# Fitting a nanobody to SepF

How does a binder grip a surface where greasy side chains lie among amides, hydroxyls and charged groups? Covering hydrocarbon is generally favorable, but each polar group taken out of water needs a new partner. The target that poses this problem here is the cell division protein SepF from Fusobacteriaceae, and the binder is a nanobody (VHH). Every structure and every effect on binding described here is a computed prediction, and none is a measurement.

Target sequence: MNFDIVFLKPEKFEECMSIVEHIKKERIVHINLSKLDAKNSQRVLDFVSGAVYIQEAQIIQPGEQVFCSVPKGKSYFMDGKEKALKGDTELIDLRYDEEEEIKPKFG

Starting nanobody: EVQLVESGGGLVQPGRSLTLSCAASGSTVSDRLMGWYRQAPGKQRELVAAIDPKKIKYADSVKGRFTISRDNAKNSIYLQMNSLRPEDTALYYCARIHELISVAMYWGQGTQVTVSS

In silico complex, binder last:
């Protein structure tokens, strides 16, 4: 059976293997992390990020604690509440900047 | 349970300053990528500033006017906003950002900043 989208709500870290298999198969993968604590949510996203990187997928956040992996070459539209006319906020990638000194604290 | 609570917003005149605060619970901020986003009416949510243990980054539109900082003892981050302009009017959100895929894992409820004569 072949399906294009999966909806997953992992309850433990070890379920990340199933998540990345769906990403490998180029499915749209909706991941609800609300059953995990902060530590395991971080671990799952750390693991999933490798699969997203190698597959050149996009990852978007439709809601709090909810993430969606979109296969390379597929498009999406996300209604960011009538006040947002386009999709998600573009993030600044800190990984590629030169290292800078830690700034003085205020307060 | 991770909670982020913003404060410090308000109505101010152009050219004035405000400091926004974000207190975190259920997660430490000291070893994480944290940031401030804003969303103006009819606009997309945009990253304003981000901080991790080694680096600080600003959106071009706020460089030189805004300063992000972190106080690990208070498990908090701050946004010092100087020389405020009407274009800075927005709902400001604190977020914990995933370090590798740059999505916000947790958001606060936001604090409103309005810059108006």
């Amino acid at each position: 059976m072949n399906f294009d989208i999966v909806f997953l709500k992992p309850e433990k870290f070890e379920e990340c293997m199933s998540i990345v298999e769906h990403i490998k198969k180029e499915r749209i993968v909706h991941i609800n992390l609300s059953k995990l604590d902060a530590k395991n949510s971080q671990r799952v996203l750390d693991f999933v990020s490798g699969a997203v990187y190698i597959q050149e997928a996009q990852i978007i956040q439709p809601g709090e604690q909810v993430f969606c992996s979109v296969p390379k070459g597929k498009s999406y539209f996300m209604d960011g509440k009538e006040k947002a006319l386009k999709g998600d906020t573009e993030l600044i990638d800190l990984r590629y900047d030169e290292e800078e000194e830690i700034k003085p604290k205020f307060g | 349970e991770v909670q982020l609570v913003e404060s410090g917003g308000g109505l101010v005149q152009p050219g004035r300053s405000l400091t926004l605060s974000c207190a975190a619970s259920g997660s430490t901020v000291s070893d994480r990528l944290m940031g401030w986003y804003r969303q103006a009416p009819g606009k997309q949510r945009e990253l304003v500033a981000a901080i991790d243990p080694k680096k600080i980054k600003y959106a071009d539109s706020v460089k030189g006017r805004f300063t992000i900082s972190r106080d690990n003892a208070k498990n908090s981050i701050y946004l010092q906003m100087n020389s405020l302009r009407p274009e800075d009017t927005a709902l400001y959100y604190c977020a914990r950002i995933h370090e590798l895929i740059s999505v916000a894992m947790y958001w606060g409820q936001g604090t409103q900043v309005t810059v108006s004569s």

Residues are numbered sequentially along each chain, without an antibody numbering scheme. CDR1, CDR2 and CDR3 are the nanobody's variable loops, and the framework supports them. Each round edits the incumbent, the best design so far, and is judged against it.

## The end of CDR2 and the CDR3 loop

What does A59I do at the end of CDR2? Predicted affinity is about the same, and the starting design remains the incumbent. The alanine only grazes the target's Ile92. Isoleucine offers more hydrocarbon, but the binder shifts and the new side chain finds no lasting partner.

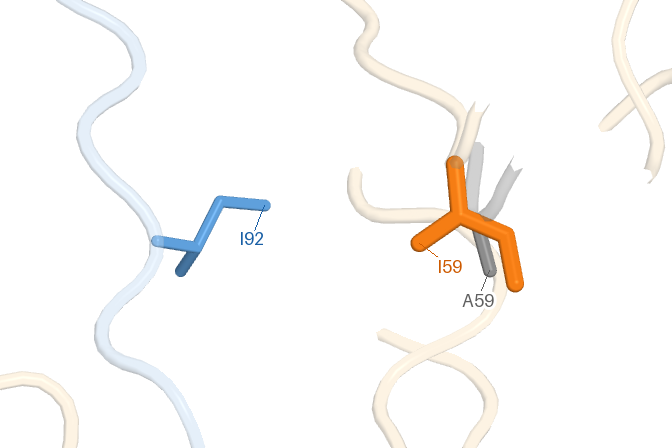
A59I is shown with the old side chain in gray, the new one in orange and the target's Ile92 in blue. In every panel, a dashed line is a polar contact in that particular model; only those that persist from model to model count as bonds in the text.

How does the design respond to A104Y in CDR3? It scores above the start and becomes the incumbent. Position 104 keeps its backbone hydrogen bond to the target's Gln61, and the tyrosine also lies against the target's Leu85. The pose adjusts, bringing the binder's Trp107 against the target's Glu64. A ring can cover a leucine more fully than a methyl group can, which may account for the gain.

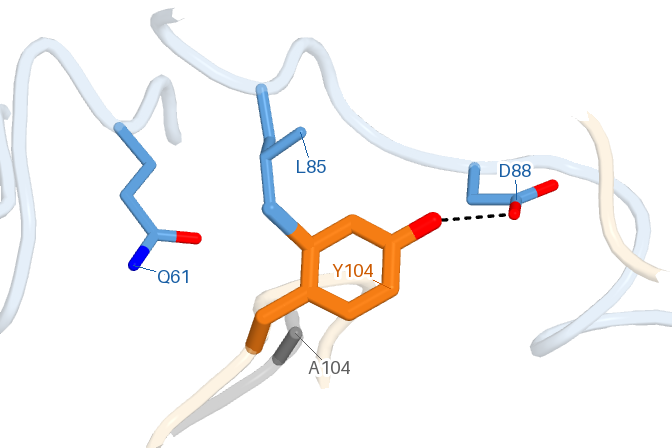
A104Y is shown with the target's Gln61, Leu85 and Asp88.

What happens when K54R in CDR2 is paired with I101T in CDR3? Predicted binding is stronger, and both edits are carried forward. Neither lysine nor arginine at 54 holds a steady contact, while threonine at 101 sits against the target's Ser49 and Ile59, as isoleucine does. In the shifted pose, the binder's Lys57 gains a hydrogen bond to the backbone of the target's Asp93, and the binder's His98 loses one to the target's Gln42. Threonine may suit this partly polar spot, but the round cannot divide the credit between the edits.

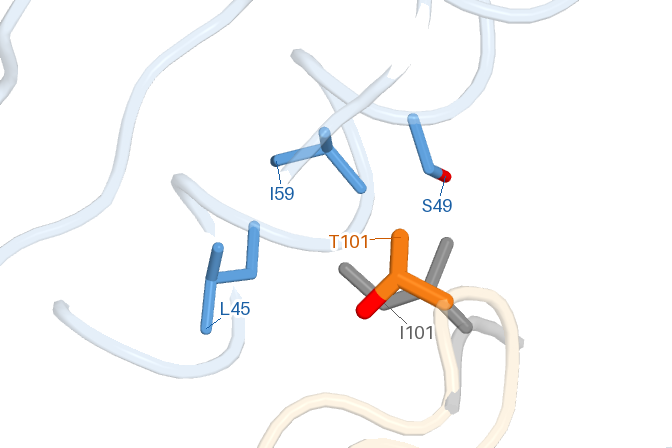
I101T is shown with the target's Leu45, Ser49 and Ile59.

## CDR3 along the target's helix

What follows from H98R in CDR3? The variant scores far below the incumbent and is set aside. The histidine rests on the target's Leu45 and hydrogen bonds to both the side chain and the backbone of the target's Asp46. With arginine, the complex has no reliable predicted arrangement. Although arginine often pairs well with aspartate, this position seems to depend on the compact shape and bonding geometry of the histidine ring.

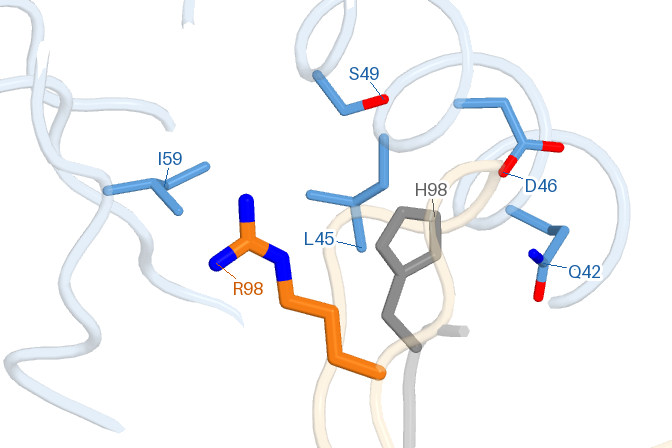
H98R is laid onto the earlier design's pose, beside the target's Gln42, Leu45 and Asp46.

How do the CDR3 edits R96I and Y104F fare together? Predicted affinity is much lower, and neither is kept. Isoleucine at 96 cannot make the arginine's hydrogen bond to the target's Gln42. Phenylalanine at 104 retains the backbone bond to the target's Gln61 but leaves its Leu85. As the pose moves, the binder's Arg32 trades packing for a hydrogen bond with Gln42, and framework Leu47 parts from the target's Leu91 and Ile92. Either edit, or both, could be responsible.

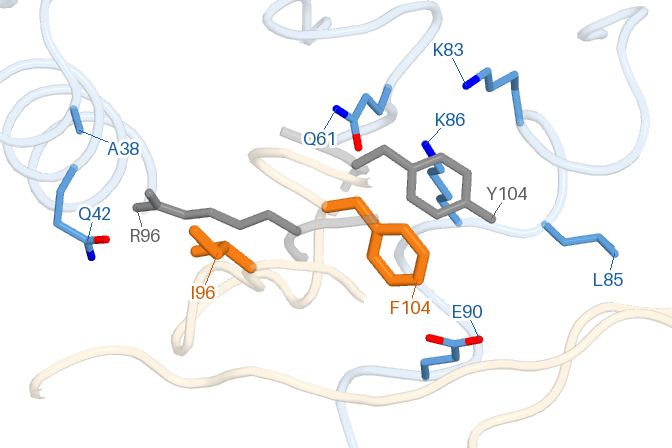
R96I and Y104F are shown with target residues including Gln42, Gln61 and Leu85.

What comes of M105L, an exchange of nonpolar side chains in CDR3? Predicted binding is weaker, so methionine stays. It stretches across Ser41, Gln42 and Leu45 on the target's helix, whereas leucine reaches only Leu45. The pose shifts, and the binder's Lys55 loses contact with the target's Asp97. A flexible, unbranched chain probably follows this helical surface better than a branched one.

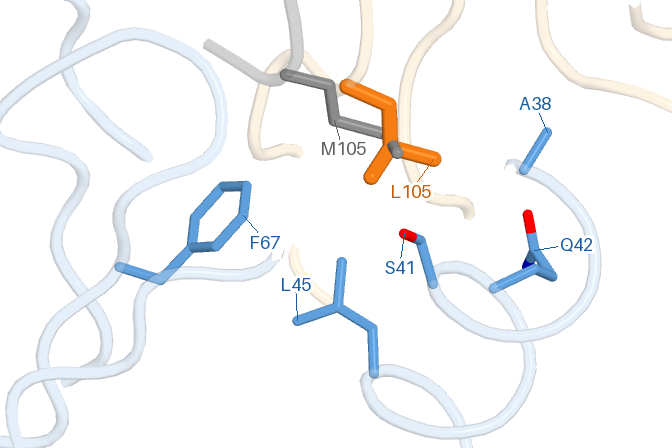
M105L is shown with target residues including Ser41, Gln42 and Leu45.

## CDR2 and the acidic stretch

What is the effect of D52T in CDR2? Predicted affinity is higher, and this variant takes over as the incumbent. Both side chains lie against the target's Leu94, so the differences appear around them. The binder's Arg54 and Lys57 form salt bridges with the target's Asp97 and Asp93, respectively, and its His98 regains the hydrogen bond to the target's Gln42. In exchange, Lys57 gives up its bond to the Asp93 backbone and the binder's Lys55 leaves Asp97. Removing a negative charge plausibly helps this basic loop engage an acidic stretch of SepF.

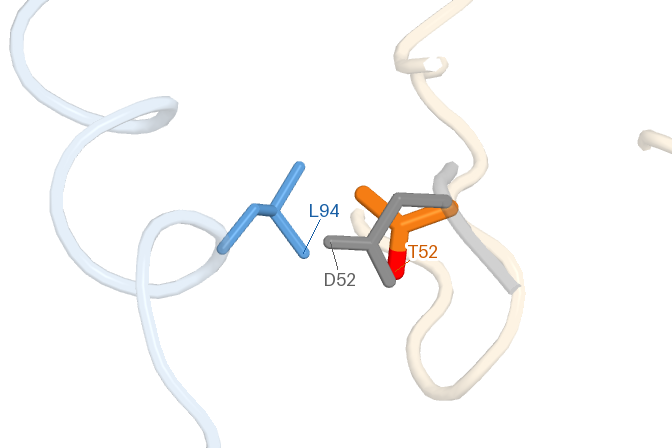
D52T is shown beside the target's Leu94.

## Across the face of CDR3

What happens when H98G removes a side chain from CDR3? Predicted binding is far weaker, and histidine is retained. In the incumbent it hydrogen bonds to the target's Gln42 and Asp46 while covering Leu45 between them. The glycine variant cannot be placed with confidence. Loss of the ring's contacts is a likely cause, and a more flexible backbone may add to the cost.

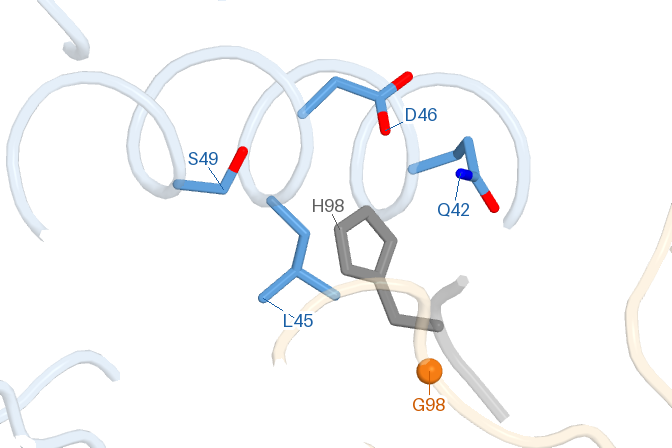
H98G is laid onto the earlier design's pose, with the target's Gln42, Leu45, Asp46 and Ser49.

How does V103A compare? It scores far below the incumbent and is dropped. Valine nestles against the target's Leu45 and Phe67, while alanine touches only Phe67. The binder also shifts, breaking the salt bridge from its Arg54 to the target's Asp97 and separating its Trp107 from the target's Leu85. Valine's branches appear to fill a hydrophobic space between helix and strand, helping to seat the whole nanobody.

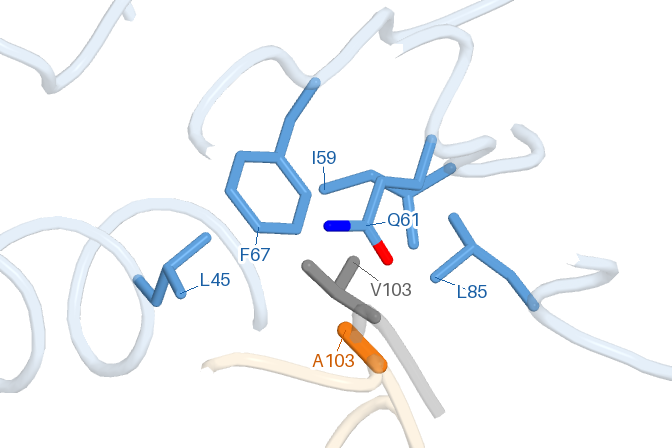
V103A is shown with target residues including Leu45, Ile59 and Phe67.

What does Y106F change by taking away a hydroxyl? The variant scores about level with the incumbent, which keeps its tyrosine. Either ring rests on the target's Ala38, suggesting that the hydroxyl contributes little. A new backbone hydrogen bond from the binder's Leu100 to the target's Arg95 brings no evident advantage.

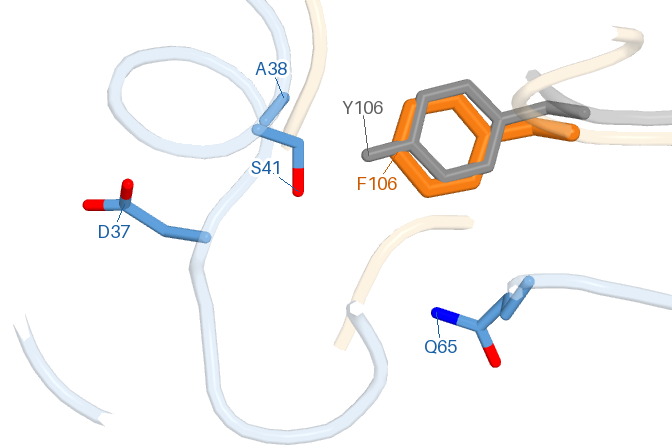
Y106F is shown with the target's Asp37, Ala38, Ser41 and Gln65.

And T101V, which exchanges a hydroxyl for a methyl group? Predicted affinity is lower, so threonine remains. Both residues touch the target's Ser49 and Ile59, and the binder's Leu47 even gains a contact with the target's Gly87, so the contacts do not explain the decline. Since the side chains are nearly the same shape, a preference for some polarity here is a reasonable inference.

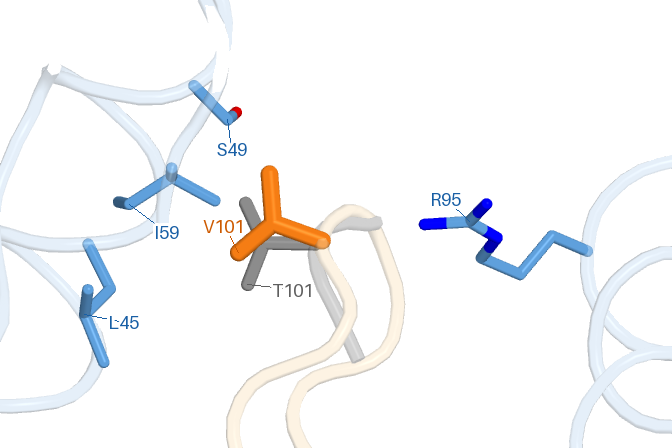
T101V is shown with the target's Leu45, Ser49, Ile59 and Arg95.

What results from adding a negative charge with S102E? Predicted binding is much weaker, and the edit is discarded. Serine hydrogen bonds to the target's Arg95. Glutamate makes a salt bridge to that arginine and presses against both it and the target's Leu91. The binder's Leu33 also reaches Leu91, and its Lys57 bonds to the backbone of the target's Glu90. However, the binder's Val103 and Trp107 lose their respective contacts with the target's Leu45 and Leu85. Lost packing and the cost of burying a larger, charged group may outweigh the salt bridge.

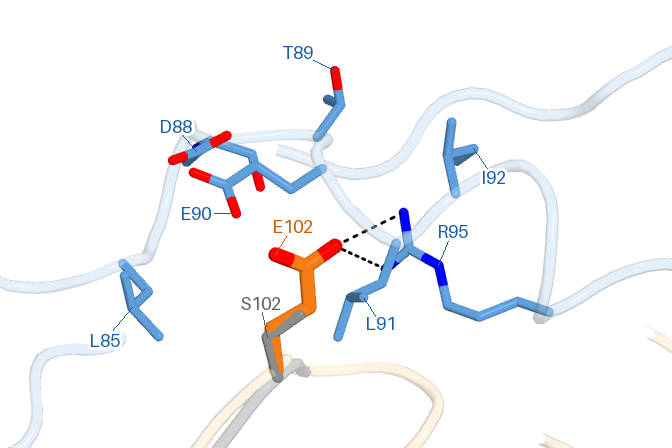
S102E is shown with target residues including Leu85, Glu90, Leu91 and Arg95.

## Around the three loops

What does S27N do in CDR1? Predicted affinity is essentially unchanged, and the incumbent stands. Serine and asparagine both merely brush the target's Ala38, as might be expected at the rim of an interface. The backbone hydrogen bond from the binder's Leu100 to the target's Arg95 appears here too, again without a clear benefit.

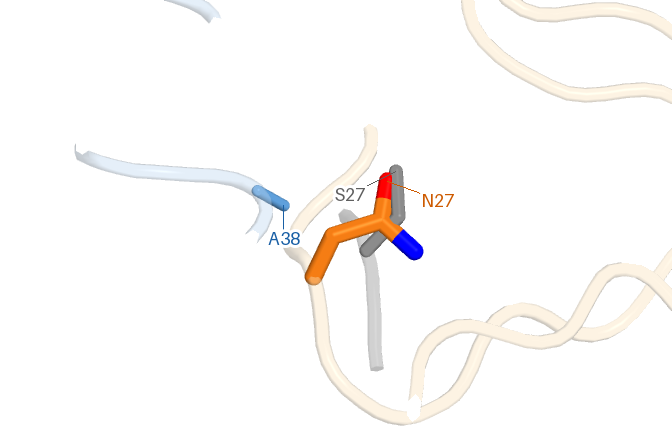
S27N is shown near the target's Ala38.

How does H98V, a branched hydrocarbon in CDR3, perform? It scores far below the incumbent and is not adopted. No dependable pose emerges. Valine might in principle cover the target's Leu45, but its side chain cannot replace histidine's hydrogen bonds to the target's Gln42 and Asp46. Together with arginine and glycine, it suggests that position 98 needs shape and polar contacts at once.

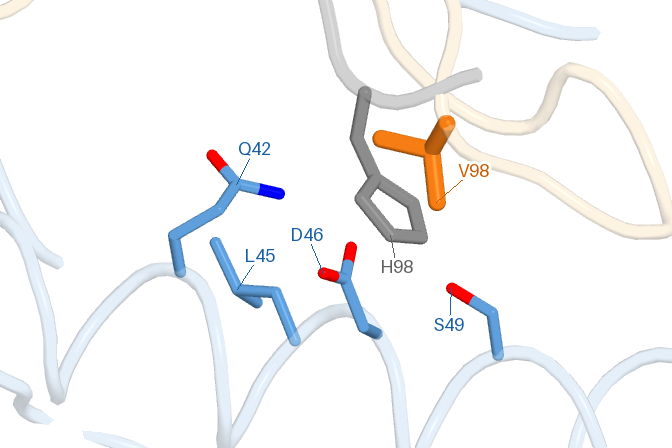
H98V is shown with the target's Gln42, Leu45, Asp46 and Ser49.

What about reversing the neighboring charge with E99R? Predicted affinity is far lower, and glutamate stays. It sits close to the target's Asp46, so a positive replacement looks attractive on charge alone. Yet the glutamate also hydrogen bonds to the target's Gln42, and the arginine variant yields no trustworthy arrangement. That bond may matter more than the repulsion, or arginine may be too bulky here.

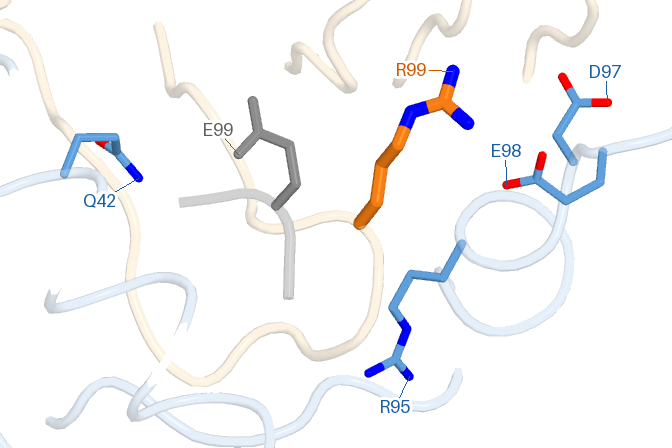
E99R is shown with the target's Gln42, Arg95, Asp97 and Glu98.

What is the consequence of I56T in CDR2? Predicted binding is about as strong as before, so the incumbent is unchanged. Either side chain makes only glancing contact with the target's Leu94. There is apparently little hydrophobic packing to lose and no polar partner to gain.

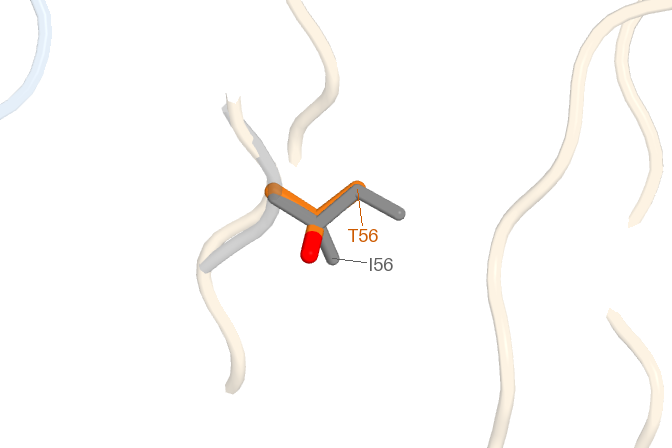
I56T is shown with no target residue close enough to be drawn.

How does R32S in CDR1 affect the design? The variant scores far below the incumbent, and arginine is kept. Its long side chain lies against the target's Gln42, and with serine the binder's placement becomes uncertain. Serine is probably too short to supply that contact, though the loss of positive charge could also matter against so acidic a target.

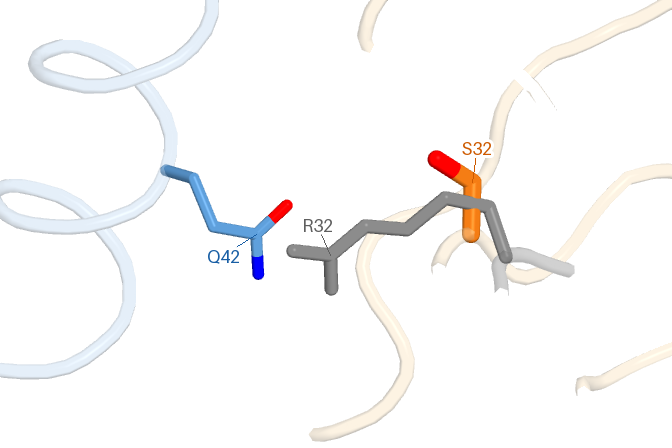
R32S is shown beside the target's Gln42.

What happens when R32N in CDR1 accompanies T101L in CDR3? Predicted binding is weaker, and neither edit is carried forward. Asparagine scarcely reaches the target's Gln42. Leucine keeps threonine's contacts with the target's Ser49 and Ile59 and extends to its Leu45 and Val52. In the altered pose, the binder's Leu47 and Ile97 meet the target's Asp88 and Ile92, respectively, and its Lys55 bonds to the backbone of the target's Leu94. But the binder's Arg54 and Lys57 lose their salt bridges, and its Glu99 loses the bond to Gln42. The added packing seems not to repay the polar losses, although the effects of the two edits cannot be separated.

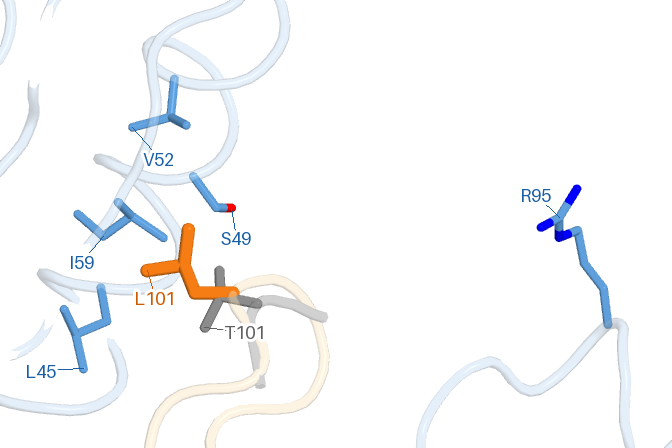
T101L is shown with target residues including Leu45, Ser49, Val52 and Ile59.

## The whole interface

The best design overall carries D52T, K54R, I101T and A104Y. It scores far above the start, and its interface is predicted with moderate confidence.

Final nanobody: EVQLVESGGGLVQPGRSLTLSCAASGSTVSDRLMGWYRQAPGKQRELVAAITPRKIKYADSVKGRFTISRDNAKNSIYLQMNSLRPEDTALYYCARIHELTSVYMYWGQGTQVTVSS

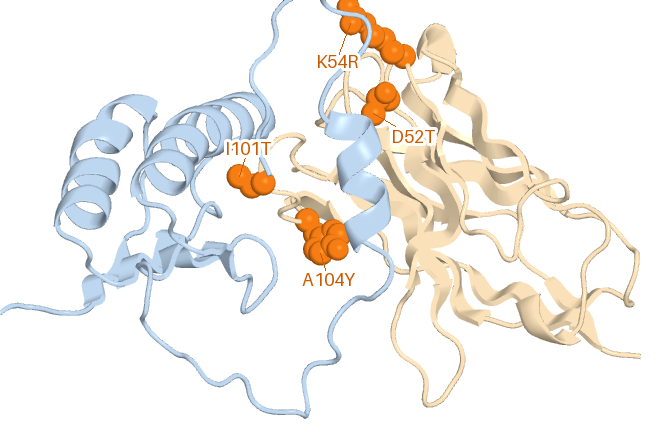
The whole final complex is shown with the target in pale blue, the binder in pale orange and the side chains that differ from the start as orange spheres.

The predictions favor a binder whose CDR3 matches both the polar and the nonpolar groups on SepF's helix. The binder's His98 bonds to the target's Gln42 and Asp46 while covering its Leu45, and the binder's Arg32, Arg96 and Glu99 gather around the same glutamine. Next to this polar cluster, the binder does best with a branched valine at 103 against the target's Leu45 and Phe67, and a flexible methionine at 105 along the helix. Tyrosine at 104 reaches the target's Leu85 and, in the final model, hydrogen bonds to its Asp88. Small side chains bearing a hydroxyl are preferred at binder positions 101 and 102.

In CDR2, the predictions favor a neutral threonine at 52, with positive side chains at 54 and 57 facing the target's Asp97 and Asp93. Binder positions 27, 56 and 59 tolerate the edits tried, and 106 accepts either tyrosine or phenylalanine.

The changes to avoid in the binder, on these predictions, are replacing His98, shortening Arg32 or Val103, reversing the charge at 99, putting leucine at 105 and placing glutamate at 102. An added salt bridge or a wider hydrophobic contact should always be weighed against the contacts it displaces.